The target was the antibiotic biosynthesis monooxygenase from Dehalococcoidia bacterium.

Target sequence: MQSPPSCSRLQDIPCRDGGIAPLARQCRNGRVRFPAPVLYDAPAETTRRRAPMPTVGVVARFTIQADKTDEFARVANEFVVAPSQQEKGCIRYELWQDNEDPTIFAMVEEWESDEDLNAHLANAGSRGGPSLGDYMAGPPDMRRFSKTGG

Starting minibinder sequence: NAMELLEKLAKEFREKNKEEDPEDVEEYIEALRELVKEGEVKAMSLFLWFQWLGNKLRRRRKAREQ

In silico complex, binder last:
């Protein structure tokens, strides 16, 4: 099949053992296992859960007064988007406009951690520039997301 | 706790909007409280909701002054 990282043929006792450890190591390396699924006594997942901290996604949706959509986009990009992209932990900060309803916008964000997001939110009042609330025609909706892959 | 956060932010909202009509301020806080009780507004949105309500209060006052 594949050339596994060495341990050997299966009749050799890997040292899980007795015969032990090797299986765990192979799991780290291999993408393929034969009867692999077998028994996970300590969930290997426990170790993986500590590895990379998941990022935090945010989508904030705004409904903007119909006669102010172009100005809102310019102001938000200059006074909110551009400065936010320079903040610690900001992976993504972008303003998007709905293709079917030009009064609907979304701020699409990604942050390395909740701590970085919270610092961003704490800075909102000190950033300067016009208040985005002056442009809104209805209530905002802001939600926090976990990335599901990739 | 969303209700605890709401009451904390409502206190700040009252202080930030002392120049507004207090009946309008309390009307907005109560409306938001009901939306939170109904599950329509989540805790994470509360800060943005109060920002929008603050601007809505100011627009309402300016319209009366015209």
């Amino acid at each position: 099949m594949q050339s596994p990282p060495s341990c050997s043929r299966l009749q050799d006792i890997p040292c899980r053992d007795g015969g032990i450890a090797p299986l765990a190591r192979q799991c780290r390396n291999g993408r393929v296992r034969f009867p692999a699924p077998v028994l996970y006594d300590a969930p290997a997942e426990t170790t993986r859960r500590r590895a990379p901290m998941p990022t935090v996604g945010v989508v904030a949706r705004f409904t903007i007064q119909a006669d102010k959509t172009d100005e809102f986009a310019r102001v938000a990009n200059e006074f909110v988007v551009a400065p936010s992209q320079q903040e610690k932990g900001c992976i993504r900060y972008e303003l998007w406009q709905d293709n079917e309803d030009p009064t609907i916008f979304a701020m699409v964000e990604e942050w390395e951690s909740d701590e970085d997001l919270n610092a961003h939110l704490a800075n909102a009042g000190s950033r300067g520039g016009p208040s985005l609330g002056d442009y809104m025609a209805g209530p905002p909706d802001m939600r926090r997301f976990s990335k599901t892959g990739g | 706790n969303a209700m605890e956060l709401l009451e904390k932010l409502a206190k700040e909202f009252r202080e930030k909007n002392k120049e507004e009509d207090p009946e309008d301020v309390e009307e907005y806080i109560e409306a938001l409280r009901e939306l939170v009780k109904e599950g329509e507004v989540k805790a994470m949105s509360l800060f943005l909701w109060f920002q929008w309500l603050g601007n809505k209060l100011r627009r309402r006052r300016k319209a009366r002054e015209q």

All structures and effects on binding described here were computational predictions, not measurements.

## Leucine 48 to phenylalanine

Leu48, on the binder's third helix, rested against the target's Pro140 and Met142. With phenylalanine in its place, predicted affinity decreased relative to the starting design. The mutant could not be placed reliably on the target, perhaps because a rigid ring fitted this site less well than a branched aliphatic chain. Leucine stayed.

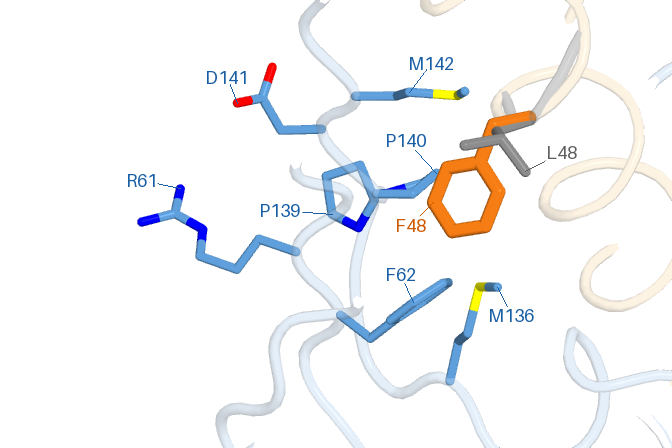
Leucine 48 (gray) to phenylalanine (orange), overlaid on the earlier pose, with target residues in blue, including Phe62, Pro140 and Met142. Only one of the repeated predictions is pictured each time, with dashes for its possible hydrogen bonds; a bond that most other predictions lack is treated as absent in the text.

## Tryptophan 52 to tyrosine

One helical turn along, the binder's Trp52 lay against Met136, Gly138, Pro139 and Pro140 in a target loop. Introducing tyrosine greatly increased predicted affinity, and this mutant became the working design.

Tyr52 touched the same residues, but the binder shifted. Its Met44 and Phe47 reached the target's Leu121, and its Ser45 gained a backbone-to-backbone hydrogen bond with the target's Met142. The smaller ring probably let the helix settle better while still covering the prolines.

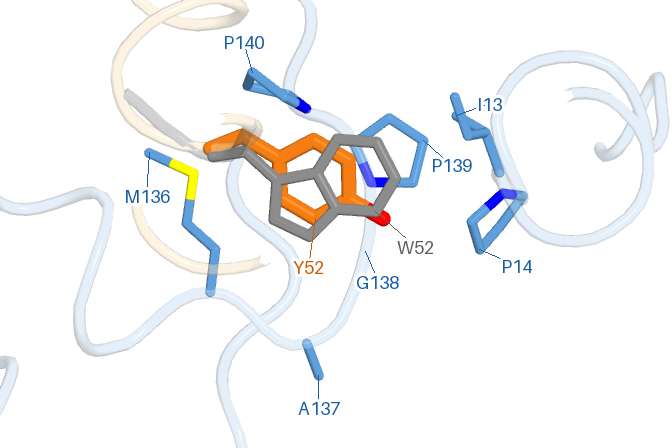
Tryptophan 52 to tyrosine, with the old binder overlaid on the new pose, beside target residues Met136 to Pro140.

## Leucine 53 to proline

The binder's Leu53 had no consistent contact with the target. Proline here seemed to hurt predicted binding badly and was dropped. No dependable binding arrangement emerged. Proline lacks the amide hydrogen used in helical hydrogen bonding, so it may have distorted the third helix right beside Tyr52.

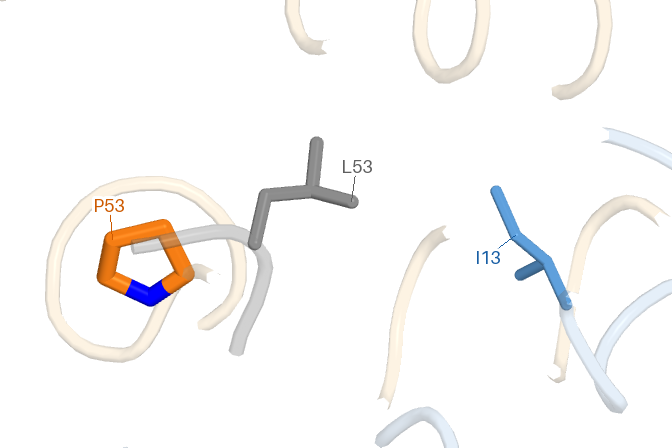
Leucine 53 to proline, overlaid on the earlier pose, near the target's Ile13.

## Positions 28, 31 and 38

This mutant changed tyrosine 28 to phenylalanine, alanine 31 to glutamate and glutamate 38 to lysine in the binder's second helix. Only Ala31 had a regular target partner, Leu10. Applied to the working design, the set was predicted to favor binding, and all three substitutions were carried forward.

The pose shifted, yet none of the new side chains held a lasting contact with the target. The contacts did not explain the gain, and no single substitution could be credited.

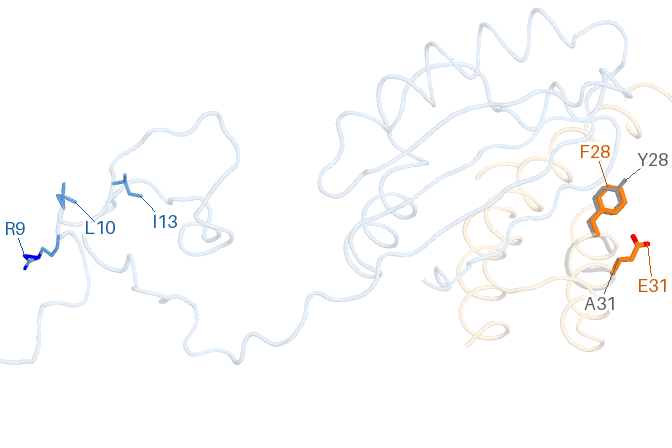
Alanine 31 to glutamate and tyrosine 28 to phenylalanine, with the target's Arg9, Leu10 and Ile13.

## Methionine 44 to tyrosine

The binder's Met44 sat against a hydrophobic patch formed by the target's Val58, Leu121 and Met142. Substituting tyrosine amounted to a large predicted setback, so methionine stayed.

Tyr44 lay along the target's Met142, Arg143 and Arg144 instead. The binder's Lys42 also lost touch with target Arg143, and its Trp49 lost a hydrogen bond to the backbone of target Pro140. The stiff ring apparently could not follow flexible methionine into the patch.

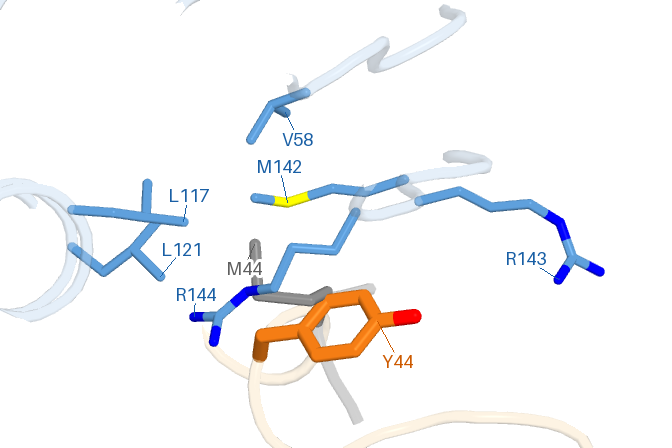
Methionine 44 to tyrosine, among the target's Val58, Leu121, Met142, Arg143 and Arg144.

## Positions 44, 51 and 52

Methionine 44 to tryptophan, glutamine 51 to leucine and tyrosine 52 to valine came together. In the binder, Met44 had occupied the hydrophobic patch, Gln51 had grazed the target's Ser131, Leu132 and Gly133, and Tyr52 had covered the loop prolines. For this mutant, computed affinity fell far below that of the working design, which was retained. Its placement was uncertain. Crowding at 44 or loss of the ring at 52 could have contributed, but the effects were not separable.

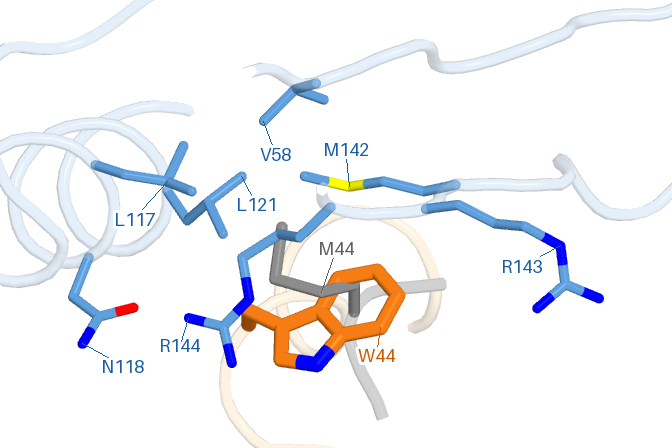
Methionine 44 to tryptophan, near the target's Val58, Leu117, Leu121 and Met142.

## Glutamate 23 to serine

Glu23, in the binder's second helix, made no sustained contact with the target. Introducing serine left predicted affinity essentially unchanged, and the substitution was not kept. Ser23 found no partner either, suggesting that this position mattered little to the interface.

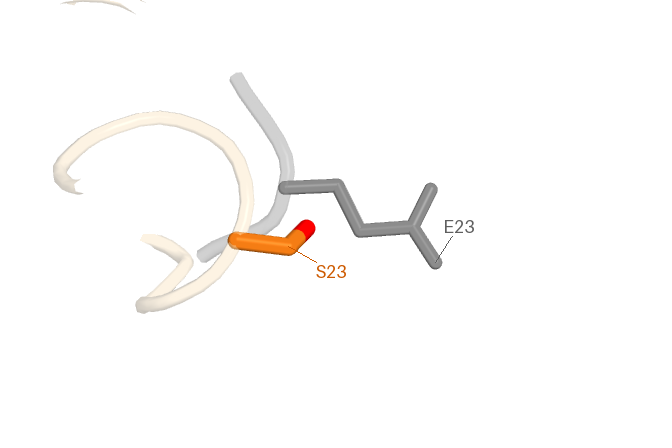
Glutamate 23 to serine, with no target residue close enough to be drawn.

## Leucine 48 to arginine

In the working design, Leu48 nestled against the target's Phe62, Pro140 and Met142. Arginine appeared very harmful to modelled binding and was set aside.

Arg48 kept those neighbors and added the target's Met136, but its positive charge came close to the target's Arg127. Repulsion, together with the cost of placing a charge among nonpolar groups, probably outweighed the extra contact.

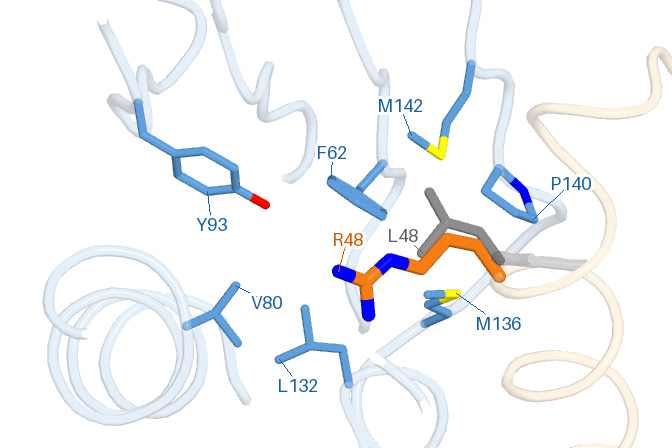
Leucine 48 to arginine, among the target's Phe62, Met136, Pro140 and Met142.

## Tyrosine 52 to glutamine

The binder's Tyr52 spanned the target's Met136, Gly138, Pro139 and Pro140. Applied to the working design, glutamine was predicted to disfavor binding strongly, so tyrosine remained. The mutant had no well-defined position on the target. Glutamine could offer hydrogen bonds but no aromatic face, which was probably what suited the proline rings.

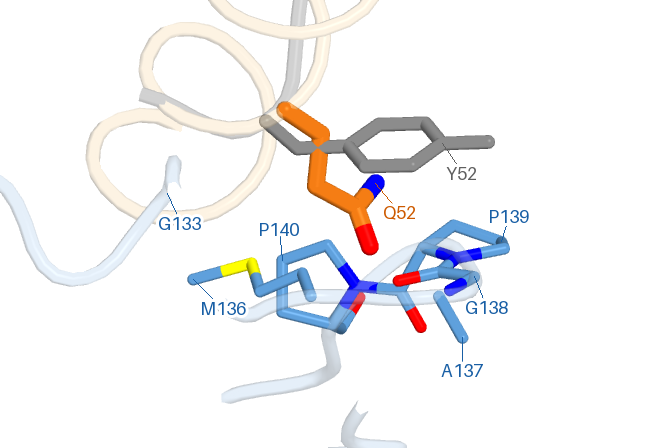
Tyrosine 52 to glutamine, overlaid on the earlier pose, beside the target's Met136, Pro139 and Pro140.

## Positions 44, 48 and 52

This mutant combined methionine 44 to proline, leucine 48 to phenylalanine and tyrosine 52 to tryptophan. The old side chains formed a stripe along the binder's helix, meeting the target from Val58 and Leu121, past Phe62 and Met142, to the loop prolines. The computed result was a major setback, and nothing was carried forward.

No reliable complex was obtained. Phe48 and Trp52 had each fared worse in earlier single comparisons, so the loss could not be assigned to proline alone.

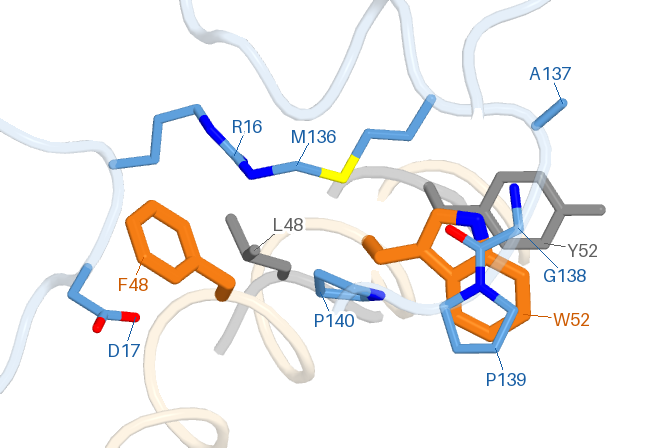
Tyrosine 52 to tryptophan and leucine 48 to phenylalanine, with the target's Arg16, Asp17 and Met136 to Pro140.

## Asparagine 55 to phenylalanine

The binder's Asn55 leaned on the target's Gly133 and Asp134. With phenylalanine there, predicted affinity roughly matched that of the working design, which stayed as it was. Phe55 met the same residues. A glycine and a charged aspartate presumably offered a large hydrophobic ring little to gain.

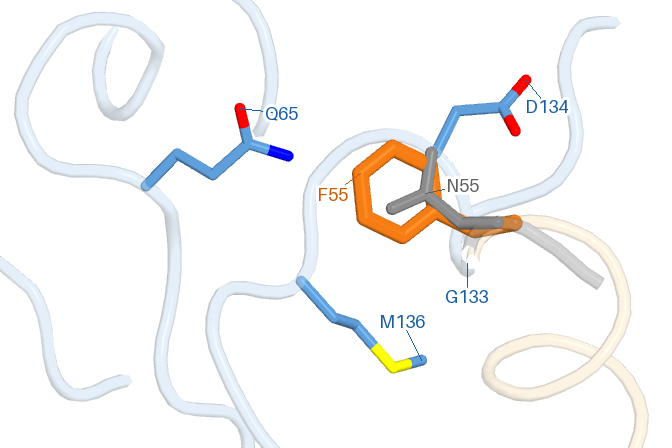
Asparagine 55 to phenylalanine, near the target's Gln65, Gly133, Asp134 and Met136.

## Phenylalanine 47 to proline

The binder's Phe47 touched the target's Leu121. Proline seemed about neutral for predicted binding and was not adopted. Pro47 had no persistent target contact, which suggested that the ring was dispensable. Proline may have been tolerated better here than at 53 because it lay nearer the start of the helix, though the contacts did not settle this.

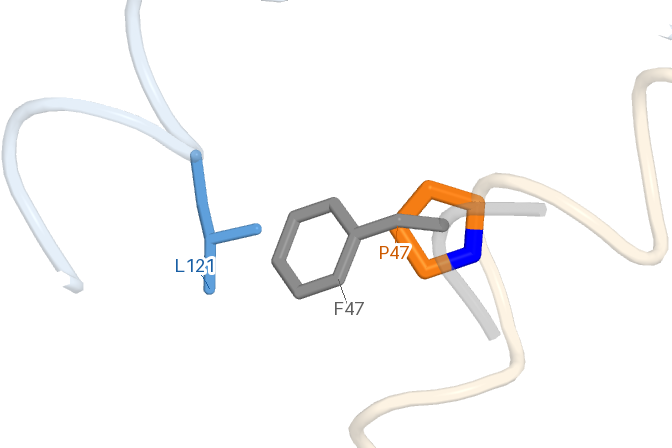
Phenylalanine 47 to proline, beside the target's Leu121.

## Positions 42, 48 and 52

Lysine 42 to methionine was combined with leucine 48 to arginine and tyrosine 52 to phenylalanine. Lys42, in a binder loop, had lain against the target's Arg143, while the binder's Leu48 and Tyr52 had both met target Pro140 and its surroundings. Applied to the working design, the combination heavily disfavored predicted binding and was discarded.

The mutant's binding position was unresolved. Arg48 had already been damaging alone and might have accounted for the loss, leaving open whether position 52 needed its hydroxyl.

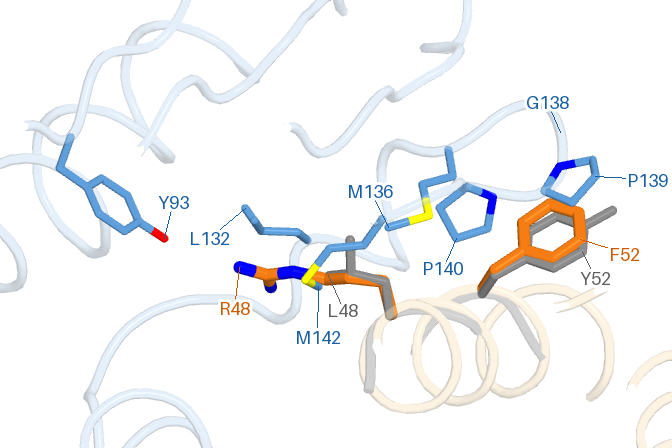
Tyrosine 52 to phenylalanine and leucine 48 to arginine, overlaid on the earlier pose, near the target's Met136, Pro140 and Met142.

## Tyrosine 52 to threonine

Threonine replaced the binder's Tyr52, whose ring had covered the target loop around Gly138 and Pro139. In sum, this was a severe setback for predicted binding, and tyrosine was kept. The mutant found no convincing placement. Threonine was probably too short to cover the loop, and its branching near the backbone may also have weakened the helix.

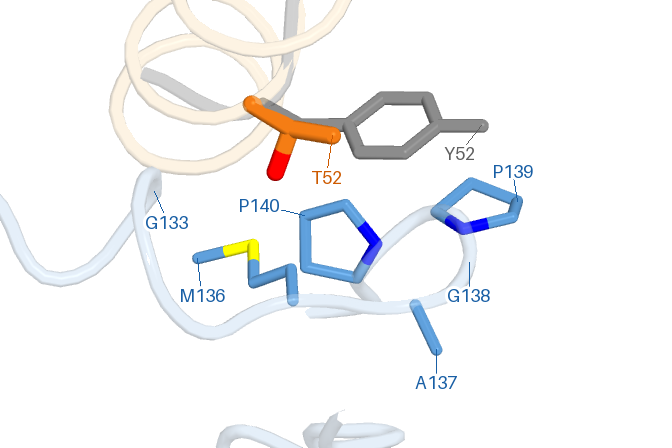
Tyrosine 52 to threonine, overlaid on the earlier pose, beside the target's Gly133 and Met136 to Pro140.

## Methionine 44 to glutamate

The binder's Met44 had reached the target's Val58, Leu121 and Met142. With glutamate at this position, expected affinity dropped sharply relative to the working design, and the mutant was not retained.

Glu44 touched the target's Met142 and Arg144 but no longer Val58 or Leu121. Burying a carboxylate there was probably too costly. Tyrosine had given up the same partners, which pointed to a need for a flexible, nonpolar side chain.

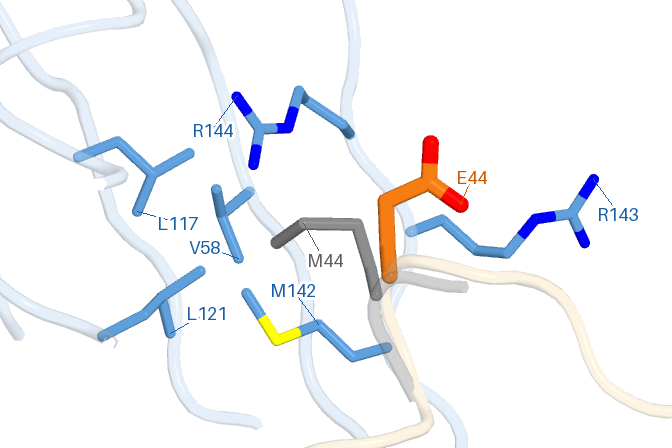
Methionine 44 to glutamate, among the target's Val58, Leu121, Met142 and Arg144.

## Asparagine 55 to glycine

This substitution removed the side chain of the binder's Asn55, which had rested on the target's Gly133 and Asp134. Introducing glycine greatly increased predicted affinity, and the mutant became the working design.

Gly55 only brushed those residues, but two binder arginines gained hydrogen bonds: Arg58 to the target's Ser131, and Arg59 to the backbone of the target's Gly133 and Met136. The binder's Lys42 lost its contact with target Arg143. Glycine usually costs helix stability, but here it probably made room for the arginines to engage, as neither asparagine nor phenylalanine had done.

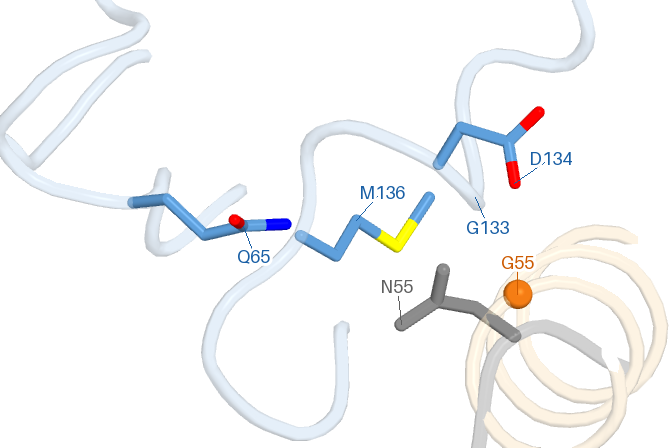
Asparagine 55 to glycine, near the target's Gln65, Gly133, Asp134 and Met136.

## What the predictions favored

The best design carried tyrosine 28 to phenylalanine, alanine 31 to glutamate, glutamate 38 to lysine, tryptophan 52 to tyrosine and asparagine 55 to glycine. It was predicted to bind far better than the starting design, and its interface was modelled with confidence.

Final sequence: NAMELLEKLAKEFREKNKEEDPEDVEEFIEELRELVKKGEVKAMSLFLWFQYLGGKLRRRRKAREQ

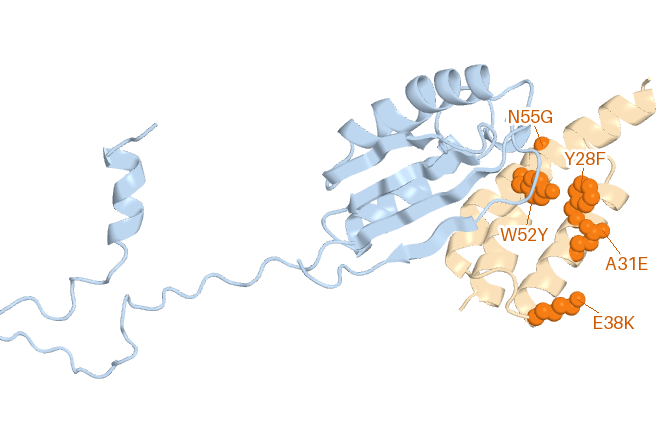
The final complex, with the target in pale blue, the binder in pale orange and side chains differing from the start as orange spheres.

The binder's third helix carried the interface, notably through positions 44, 48 and 52. The predictions favored flexible, nonpolar methionine at 44, against the target's Val58, Leu117, Leu121 and Met142. They preferred aliphatic leucine at 48, against the target's Phe62, Pro140 and Met142, and tyrosine at 52, over the loop containing Pro139. Tryptophan seemed too large there, while glutamine and threonine lacked the ring.

Polar contacts flanked this stripe. The binder's Ser45 hydrogen-bonded to target Asp141 and the Met142 backbone, and its Trp49 to the target's Pro140 backbone. With glycine at 55, the binder's Arg58 bonded to target Ser131 and formed a salt bridge with Asp134, while its Arg59 held the nearby target backbone. These four binder residues were never varied, so the case for keeping them rested on modelled contacts alone.

The predictions argued against charges or aromatic rings at binder positions 44 and 48, and against proline at 53, whereas positions 23 and 47 tolerated the one substitution each received. Overall, they favored closely fitted side chains at 44, 48 and 52, with open space at 55.